Client: How does a small protein grip a surface where greasy side chains lie among charged and polar groups? Covering the former sheds water favorably, but burying the latter without partners is costly. My target is a phage tail tube protein from Phenylobacterium terrae, possibly just one domain of it.

The target sequence is: MAYVDPVDAGSILVKIGDGAATEVFAHPNAINLSRGITFNVNADPVELTNLSDQTLPAQTTRKARSFDSNIEGTGRLDSTDVEDWLDWSLSGAKKNIRFEVGGRMITGPYILTSFSITGEAGDYAECSVSLAQAGPITHAAVS

My starting minibinder, 91 residues long, is: SEIKKAEAEIKETEAEIKETEAKIKAAEKAGDKKAAERYKEKRIKLQKKRNLYENLRNLYKIYKKRGGHPSPRDNYLMAIAQRNLRILKSQ

Folding the sequences together gives this model.
Amino acid sequence: MAYVDPVDAGSILVKIGDGAATEVFAHPNAINLSRGITFNVNADPVELTNLSDQTLPAQTTRKARSFDSNIEGTGRLDSTDVEDWLDWSLSGAKKNIRFEVGGRMITGPYILTSFSITGEAGDYAECSVSLAQAGPITHAAVS
Amino acid sequence: SEIKKAEAEIKETEAEIKETEAKIKAAEKAGDKKAAERYKEKRIKLQKKRNLYENLRNLYKIYKKRGGHPSPRDNYLMAIAQRNLRILKSQ
């Protein structure tokens, strides 16, 4: 059995779509220092009593009912970028996000749930970002 | 100080969020979908308010660290944050 190490690879890319008809995805500076994605799978127990002899105790299994994901990141922004992110935080708009790792990608809508200016580094503002999935996502191989 | 004012607003807003979350839970338990939706919308607005005040507090801390000599960038970012707070309050 092979070991699977959950080490975060430096090849993780998170891109934000511009919403155009021929959508262009670009990596934002707000998460250029660190980024990660968390997947949450909600599952409910399912009774299996109808599948067994009536003299046997009920069995329980789980069936996934829903799937969520959250993106967290940190970065350094110039003032124009910070304005855009503050405005996005106020608007609550959905934007398409493309998450790429290991030759695979996930694309779907997210909302900005938190954008924080956390400090300064020279001429840049340091920031922290949280994005929550706001609709269905699709899976594909990166071509 | 402006930092202390922003921190007070954050604390007050956090209390309002907790109260609103309790109302969401109660409305969902009662099956009142319209009330639950109204409280969820209120929670979103309160979360935006808290985040704006957090950003204002952090910008004021940066101003203080610079000894009260903000750069043009610091002033621009503060103006944007204050504008967005005014917009949120008018809603």
């Amino acid at each position: 059995m092979a070991y699977v190490d959950p080490v975060d690879a430096g090849s993780i890319l998170v891109k934000i779509g511009d919403g155009a008809a021929t959508e262009v995805f670009a990596h934002p500076n707000a998460i250029n220092l660190s980024r990660g994605i968390t997947f949450n799978v909600n599952a409910d127990p399912v009774e299996l009593t109808n599948l067994s002899d009536q003299t046997l105790p009920a069995q329980t299994t789980r069936k996934a009912r829903s799937f969520d994901s959250n993106i967290e990141g940190t970065g350094r922004l110039d003032s124009t970028d910070v304005e855009d992110w503050l405005d996005w935080s106020l608007s609550g708009a959905k934007k398409n996000i493309r998450f790429e790792v290991g030759g695979r990608m996930i694309t779907g809508p997210y909302i900005l749930t938190s954008f924080s200016i956390t400090g300064e580094a020279g001429d840049y503002a340091e920031c922290s970002v949280s994005l929550a999935q706001a609709g269905p996502i699709t899976h594909a191989a990166v071509s | 100080s402006e930092i202390k004012k922003a921190e007070a607003e954050i604390k007050e807003t956090e209390a309002e969020i907790k109260e609103t979350e309790a109302k969401i839970k109660a409305a969902e338990k009662a099956g009142d979908k319209k009330a639950a939706e109204r409280y969820k919308e209120k929670r979103i607005k309160l979360q935006k308010k808290r985040n704006l005040y957090e950003n204002l507090r952090n910008l004021y801390k940066i101003y203080k660290k610079r000894g009260g000599h903000p750069s043009p960038r610091d002033n621009y970012l503060m103006a944007i944050a204050q504008r967005n707070l005014r917009i949120l309050k008018s809603q």

Consultant: Shape and chemistry have to match together. All structures and binding effects here are predictions from computer-built interfaces, not measurements. Each round makes replacements in the binder and is compared with the best design so far.

Client: What does R66Q do, in the binder's second helix?

Consultant: The starting design has no reliable placement on the target, so R66 has no known partner. The replacement is a predicted loss. Glutamine keeps hydrogen-bonding ability and gives up a positive charge, but the placement stays uncertain, so I cannot name a broken interaction.

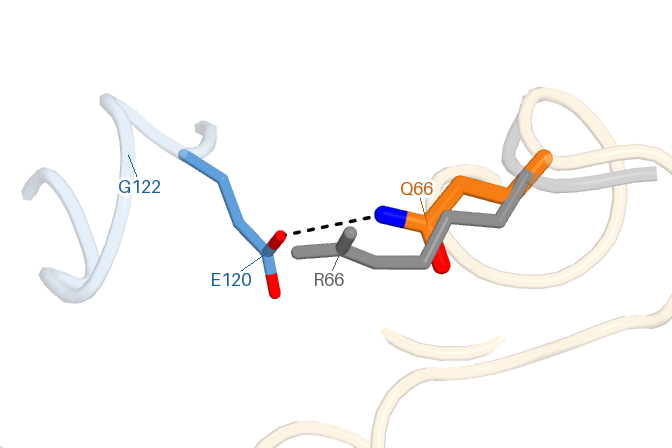
R66Q near target E120 and G122, with the old side chain gray, the new one orange and target residues blue. Only one of the repeated predictions is pictured each time, with dashes for its possible hydrogen bonds; only those that persist from model to model count as bonds in the text.

Client: And N51A, in the same helix?

Consultant: N51 likewise has no dependable contacts. This variant is predicted to bind more weakly. Alanine lacks an amide that can donate and accept hydrogen bonds, though whether that matters here is unclear.

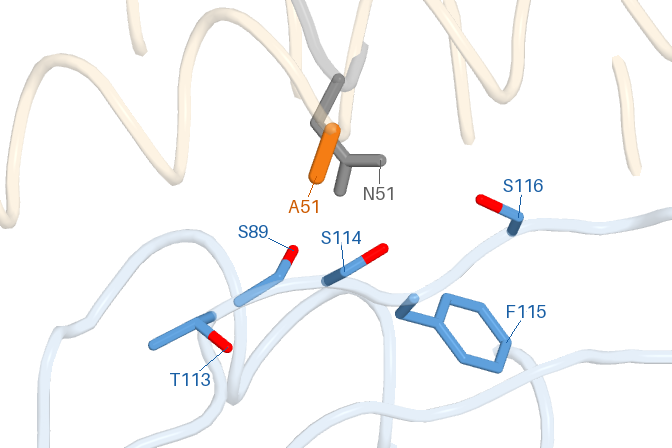
N51A with target S89 and T113 through S116.

Client: What about Q82L, in the third helix?

Consultant: What Q82 touches is unknown. The prediction is essentially unchanged, so the starting design stays. Trading an amide for a greasy side chain does not settle the binder onto the target.

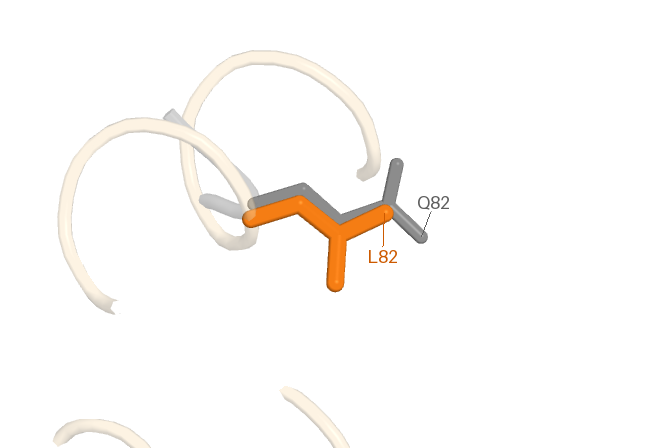
Q82L, with no target residue close enough to be drawn.

Client: How does L88I fare?

Consultant: L88, also in the third helix, has no assignable partner. Isoleucine is inferior by the score. It branches nearer the backbone and generally suits helices less well than leucine, which is one possible reason.

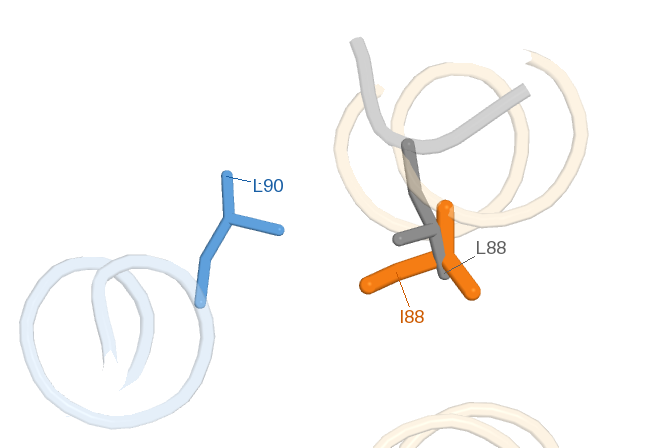
L88I with target L90.

Client: Suppose K48R, N55S, G68K and Y76F come together?

Consultant: K48 and N55 lie in the second helix, G68 in the following loop and Y76 in the third helix, all without trustworthy contacts. The set is predicted to weaken binding. It alters length, flexibility and polarity at once, and no dependable complex emerges to separate those effects.

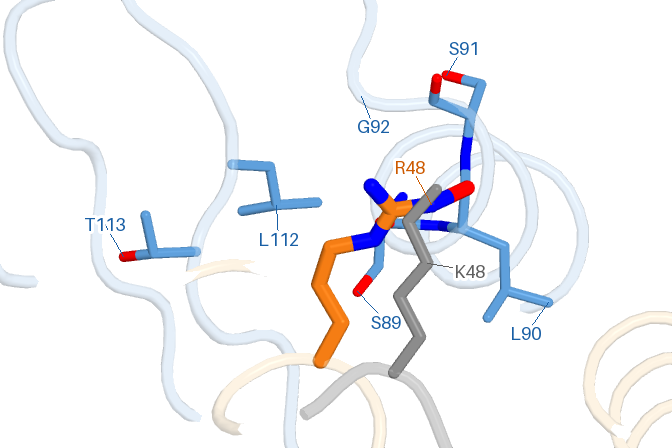
K48R with target S89 through G92, L112 and T113.

Client: What of N51E, N55H, I62L and K65F?

Consultant: All are second-helix positions whose partners are undetermined. The result is a predicted loss. Adding an acid and removing a lysine makes the helix less positive, but the placement remains too doubtful to blame any one replacement.

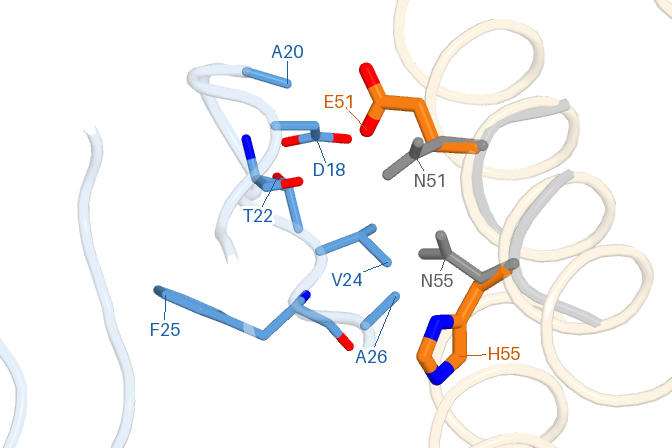
N55H and N51E near target D18, A20, T22 and V24 through A26, with the old binder laid onto the new pose.

Client: And R66Y with L77M?

Consultant: Neither R66 nor the binder's L77, in the third helix, has established contacts. This pair is predicted to bind more weakly. An aromatic ring replaces a charge and a flexible chain replaces a branched one, with no credible interface to show which matters.

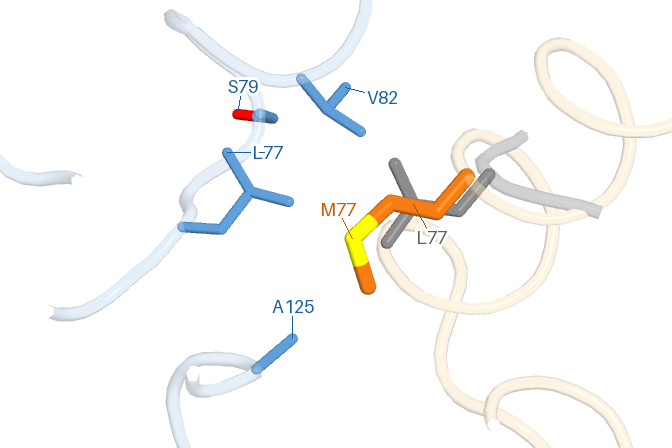
Binder L77M with target L77, S79, V82 and A125.

Client: What happens with E54A?

Consultant: E54 sits in the second helix, with no identifiable partner. By the score, the variant is inferior. Alanine usually favors a helix, yet that is evidently not enough, and there are no firm contacts to explain why.

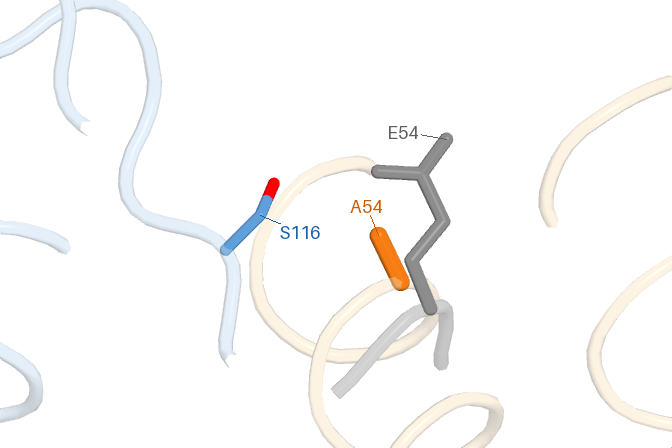
E54A with target S116.

Client: How about N55Q alone?

Consultant: N55's contacts are unresolved. Glutamine is predicted to weaken binding. It carries the same amide one carbon farther out, so reach could matter, but the complex is still too uncertain to tell.

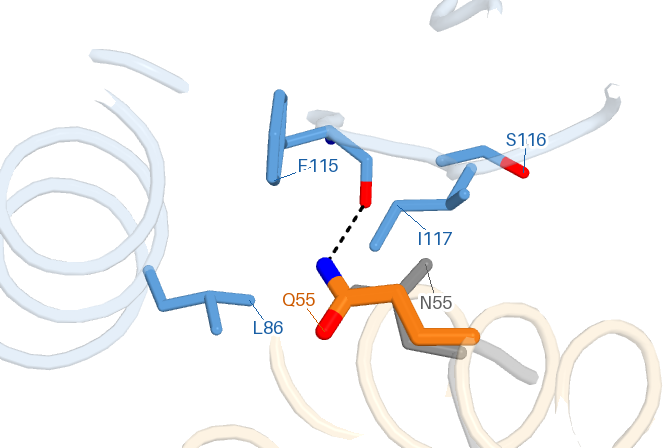
N55Q with target L86 and F115 through I117.

Client: And K48V with R83E?

Consultant: Neither K48 nor the binder's third-helix R83 has a secure partner. Together the replacements give a predicted loss. One removes a positive charge and the other reverses one, which might be unwelcome on an acidic target, although no reliable placement supports that guess.

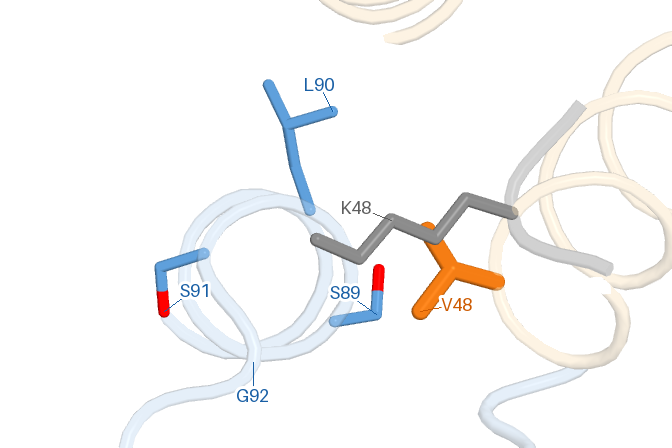
K48V with target S89 through G92.

Client: What do L59K and R73E do?

Consultant: L59 is in the second helix and R73 near the start of the third, again without defined contacts. The variant is inferior by the score, so the starting sequence remains the best design so far. A greasy group is lost and a charge is reversed, but the cause is unresolved.

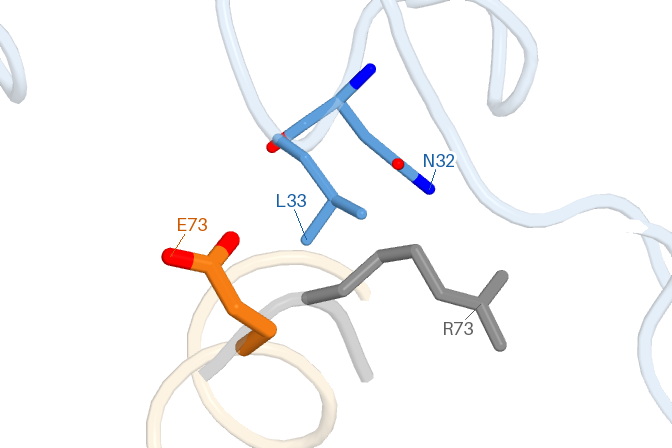
R73E near target N32 and L33, with the old binder laid onto the new pose.

Client: What about D74L?

Consultant: D74, next to R73, has no known partner either. This replacement brings a large predicted gain and is carried forward. The binder now has a definable interface, in which L74 only grazes target E120. So little contact suggests that the benefit comes from removing a negative charge near that glutamate, more than from leucine packing.

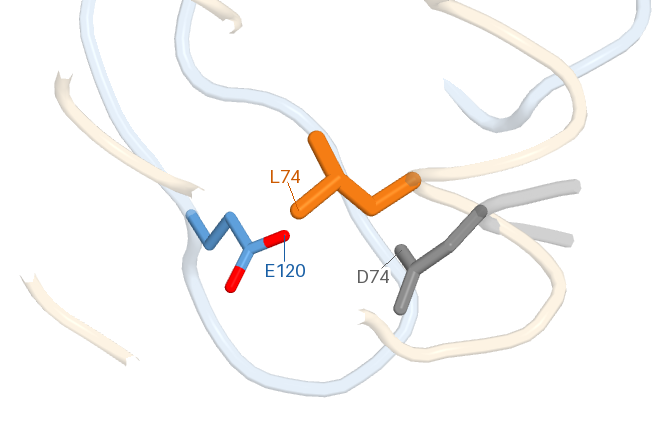
D74L with target E120.

Client: On that design, what do R66P and R73Y do?

Consultant: Both arginines form salt bridges with target E120. R73 also rests against target D123 and hydrogen-bonds to the backbone of G122 and D123. The pair is predicted to weaken binding. P66 has no persistent contact. Y73 lies against target D78, S79 and D123 through A125, with new backbone hydrogen bonds, and binder S71 gains a hydrogen bond to E120. These probably cannot repay the lost salt bridges, and proline may also disturb the helix.

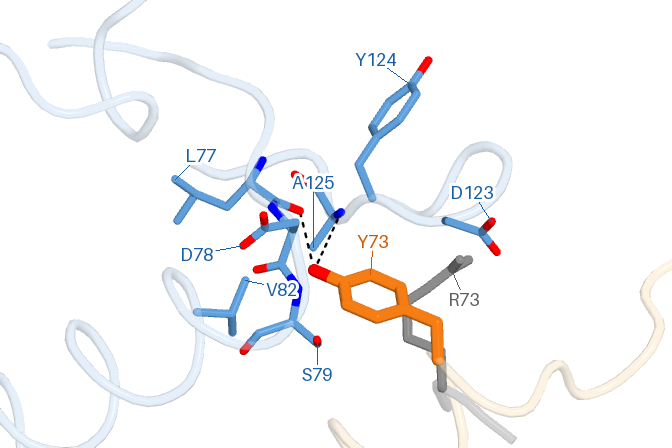
R73Y with target L77 through S79, V82 and D123 through A125.

Client: How does N84Q compare?

Consultant: N84, in the third helix, hydrogen-bonds to target D87 and lies against L90. The longer amide is a predicted loss. Q84 keeps both interactions and adds target L86, but the second helix's contacts shift. It gains contacts with target S89, S114 and S116, while N55 leaves target L86 and I62 leaves E120. The extra length may reseat the binder less favorably, though the contacts give no clear explanation.

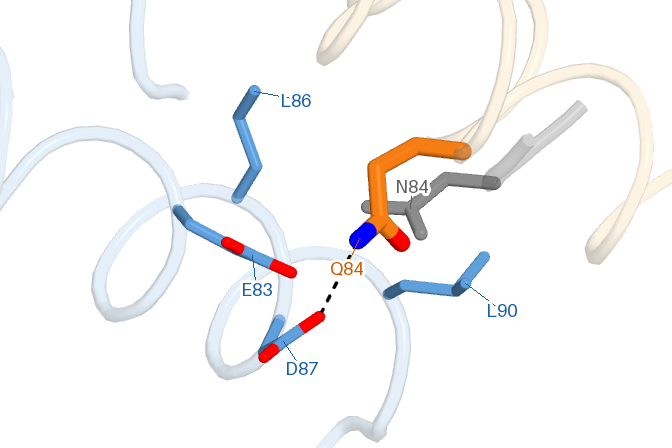
N84Q with target E83, L86, D87 and L90.

Client: And L77Y together with N84K?

Consultant: Binder L77 nestles against target S79 and V82, and N84 meets D87 and L90 as before. This design is predicted to bind much more tightly, and both replacements are kept. Y77 retains leucine's partners and extends to target I117 and A125. K84 forms salt bridges with target E83 and D87, its carbon chain lying along L86 and L90. Binder N51 also gains hydrogen bonds to target S114 and S116, and L52 reaches L90, though N55 and I62 lose some packing. A ring that fills more space and a charge that glutamine lacks are both plausible contributors, but neither is tested alone.

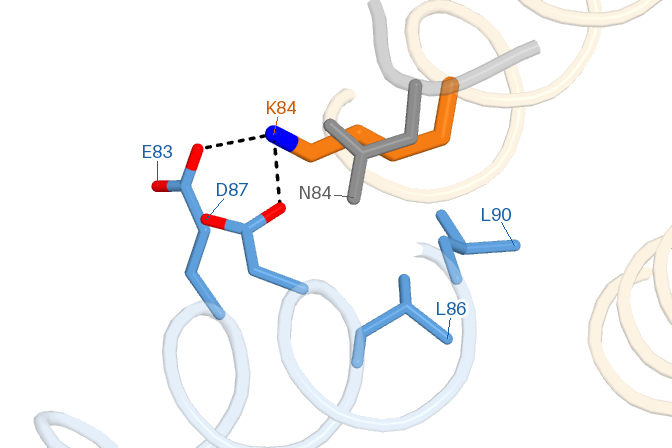
N84K with target E83, L86, D87 and L90.

Client: What about E54Q, Y63Q, A81V and K89L?

Consultant: In the second helix, E54 just brushes target S116 and Y63 has no lasting contact. In the third, A81 skims target L86 and K89 has no regular partner. The combination is superior by the score and becomes the best design so far. V81 still only skims L86, and the others make no consistent contact, so the contacts do not explain the predicted gain.

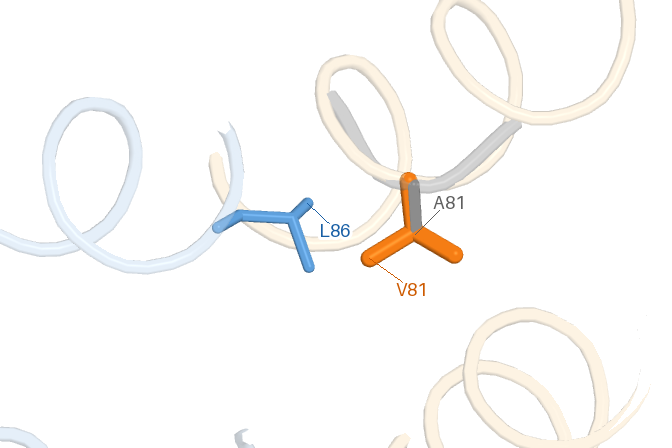
A81V with target L86.

Client: What comes of N51V, I62H, L74R and I80S?

Consultant: N51 hydrogen-bonds to target S114, S116 and the backbone of F115. I62 sits against target G119, L74 grazes E120, and third-helix I80 leans on E83. The set produces a large predicted loss. V51 cannot hydrogen-bond through its side chain and makes only glancing contacts, and binder L52 loses target L86. H62 covers G119 and E120, R74 forms a salt bridge with E120, and S80 hydrogen-bonds to E83. Leaving the strand's polar groups without N51 may outweigh those additions, but any of the four replacements could contribute.

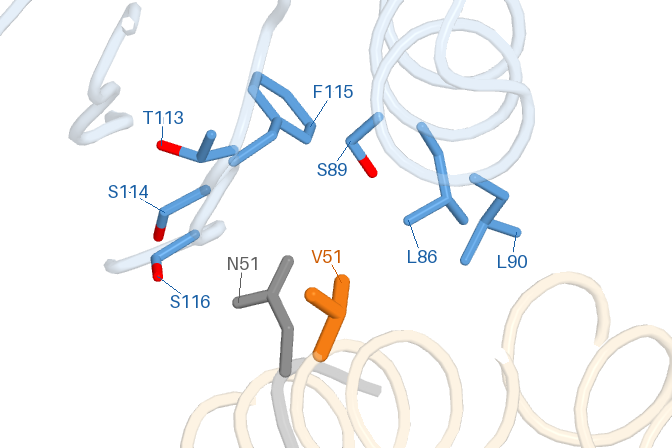
N51V with target L86, S89, L90 and T113 through S116.

Client: And K45Y with M78F?

Consultant: Neither K45, in the second helix, nor M78, in the third, holds a contact with the target. Predicted binding stays about level, and the pair is not kept. Neither ring finds a steady partner, which probably explains the indifference, although binder I62 picks up target T118.

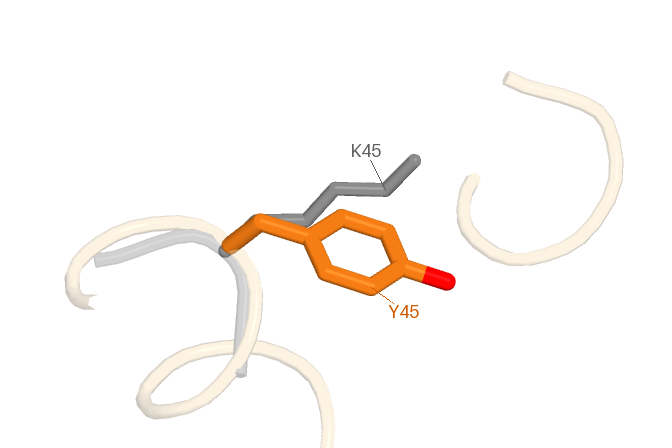
K45Y, with no target residue near enough to be drawn.

Client: What do I62V, Y76L, Y77F and R83M do?

Consultant: I62 rests on target G119, and Y76 lightly touches S79 and E83. Y77 fits against target S79, V82, I117 and A125, while binder R83 forms a salt bridge with target E83. This variant is predicted to bind far more weakly. V62 keeps G119 and L76 settles against S79, but F77 trades I117 for Y124, and M83 merely brushes E83. Binder N51 also loses its hydrogen bond to S114, and L52 loses L86. The missing salt bridge and shifted ring are plausible causes, though their effects cannot be separated.

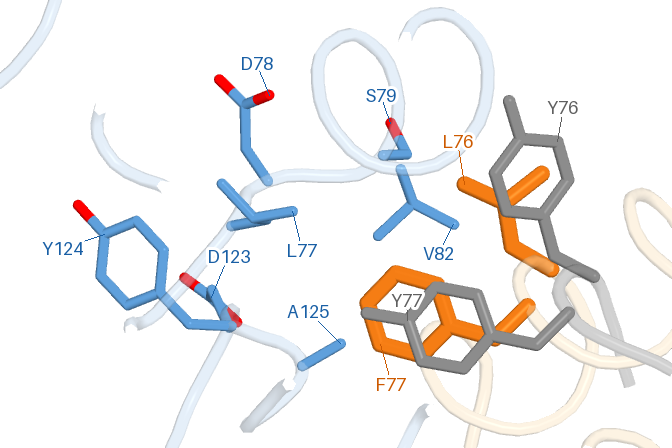
Y77F and Y76L with target L77 through S79, V82 and D123 through A125.

Client: Which design comes out best overall?

Consultant: The one carrying E54Q, Y63Q, D74L, L77Y, A81V, N84K and K89L. It is far superior to the start by the score, and its interface is predicted with confidence.

Its sequence is: SEIKKAEAEIKETEAEIKETEAKIKAAEKAGDKKAAERYKEKRIKLQKKRNLYQNLRNLYKIQKKRGGHPSPRLNYYMAIVQRKLRILLSQ

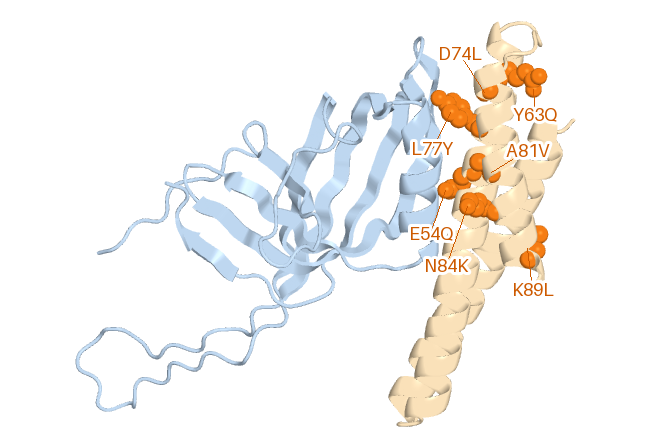
The whole final complex, with the target pale blue, the binder pale orange and side chains that differ from the start as orange spheres.

Client: So what does this target want from a binder?

Consultant: The predictions favor two helices that cover a greasy patch and answer the acids at either end. At one end, binder R66 pairs with target E120 and R73 with D123. At the other, binder R83 pairs with target E83, and K84 with E83 and D87. These positions suit long, positive side chains, while position 74, near E120, does better with leucine than with aspartate.

Between the acids, the models favor bulky, water-avoiding groups: binder Y77 against target S79, V82, I117 and A125, L52 against L86 and L90, and L59 against I117. Binder I62 rests on target G119, I80 on E83, and K48 on L90. Along the target's strand, they favor short amides, with binder N51, N55 and N58 hydrogen-bonding to the backbone of F115 or I117, and N51 also to S114 and S116. Several of these roles are read from the modelled interface and not from isolated replacements.

The predictions argue against placing an acid beside the target's acids, giving up the salt-bridging arginines, and shortening, lengthening or stripping the polarity from the amides at 51 and 55. They offer no reward for aromatic rings that never reach the target, and new contacts are no improvement when they come at the cost of well-matched ones.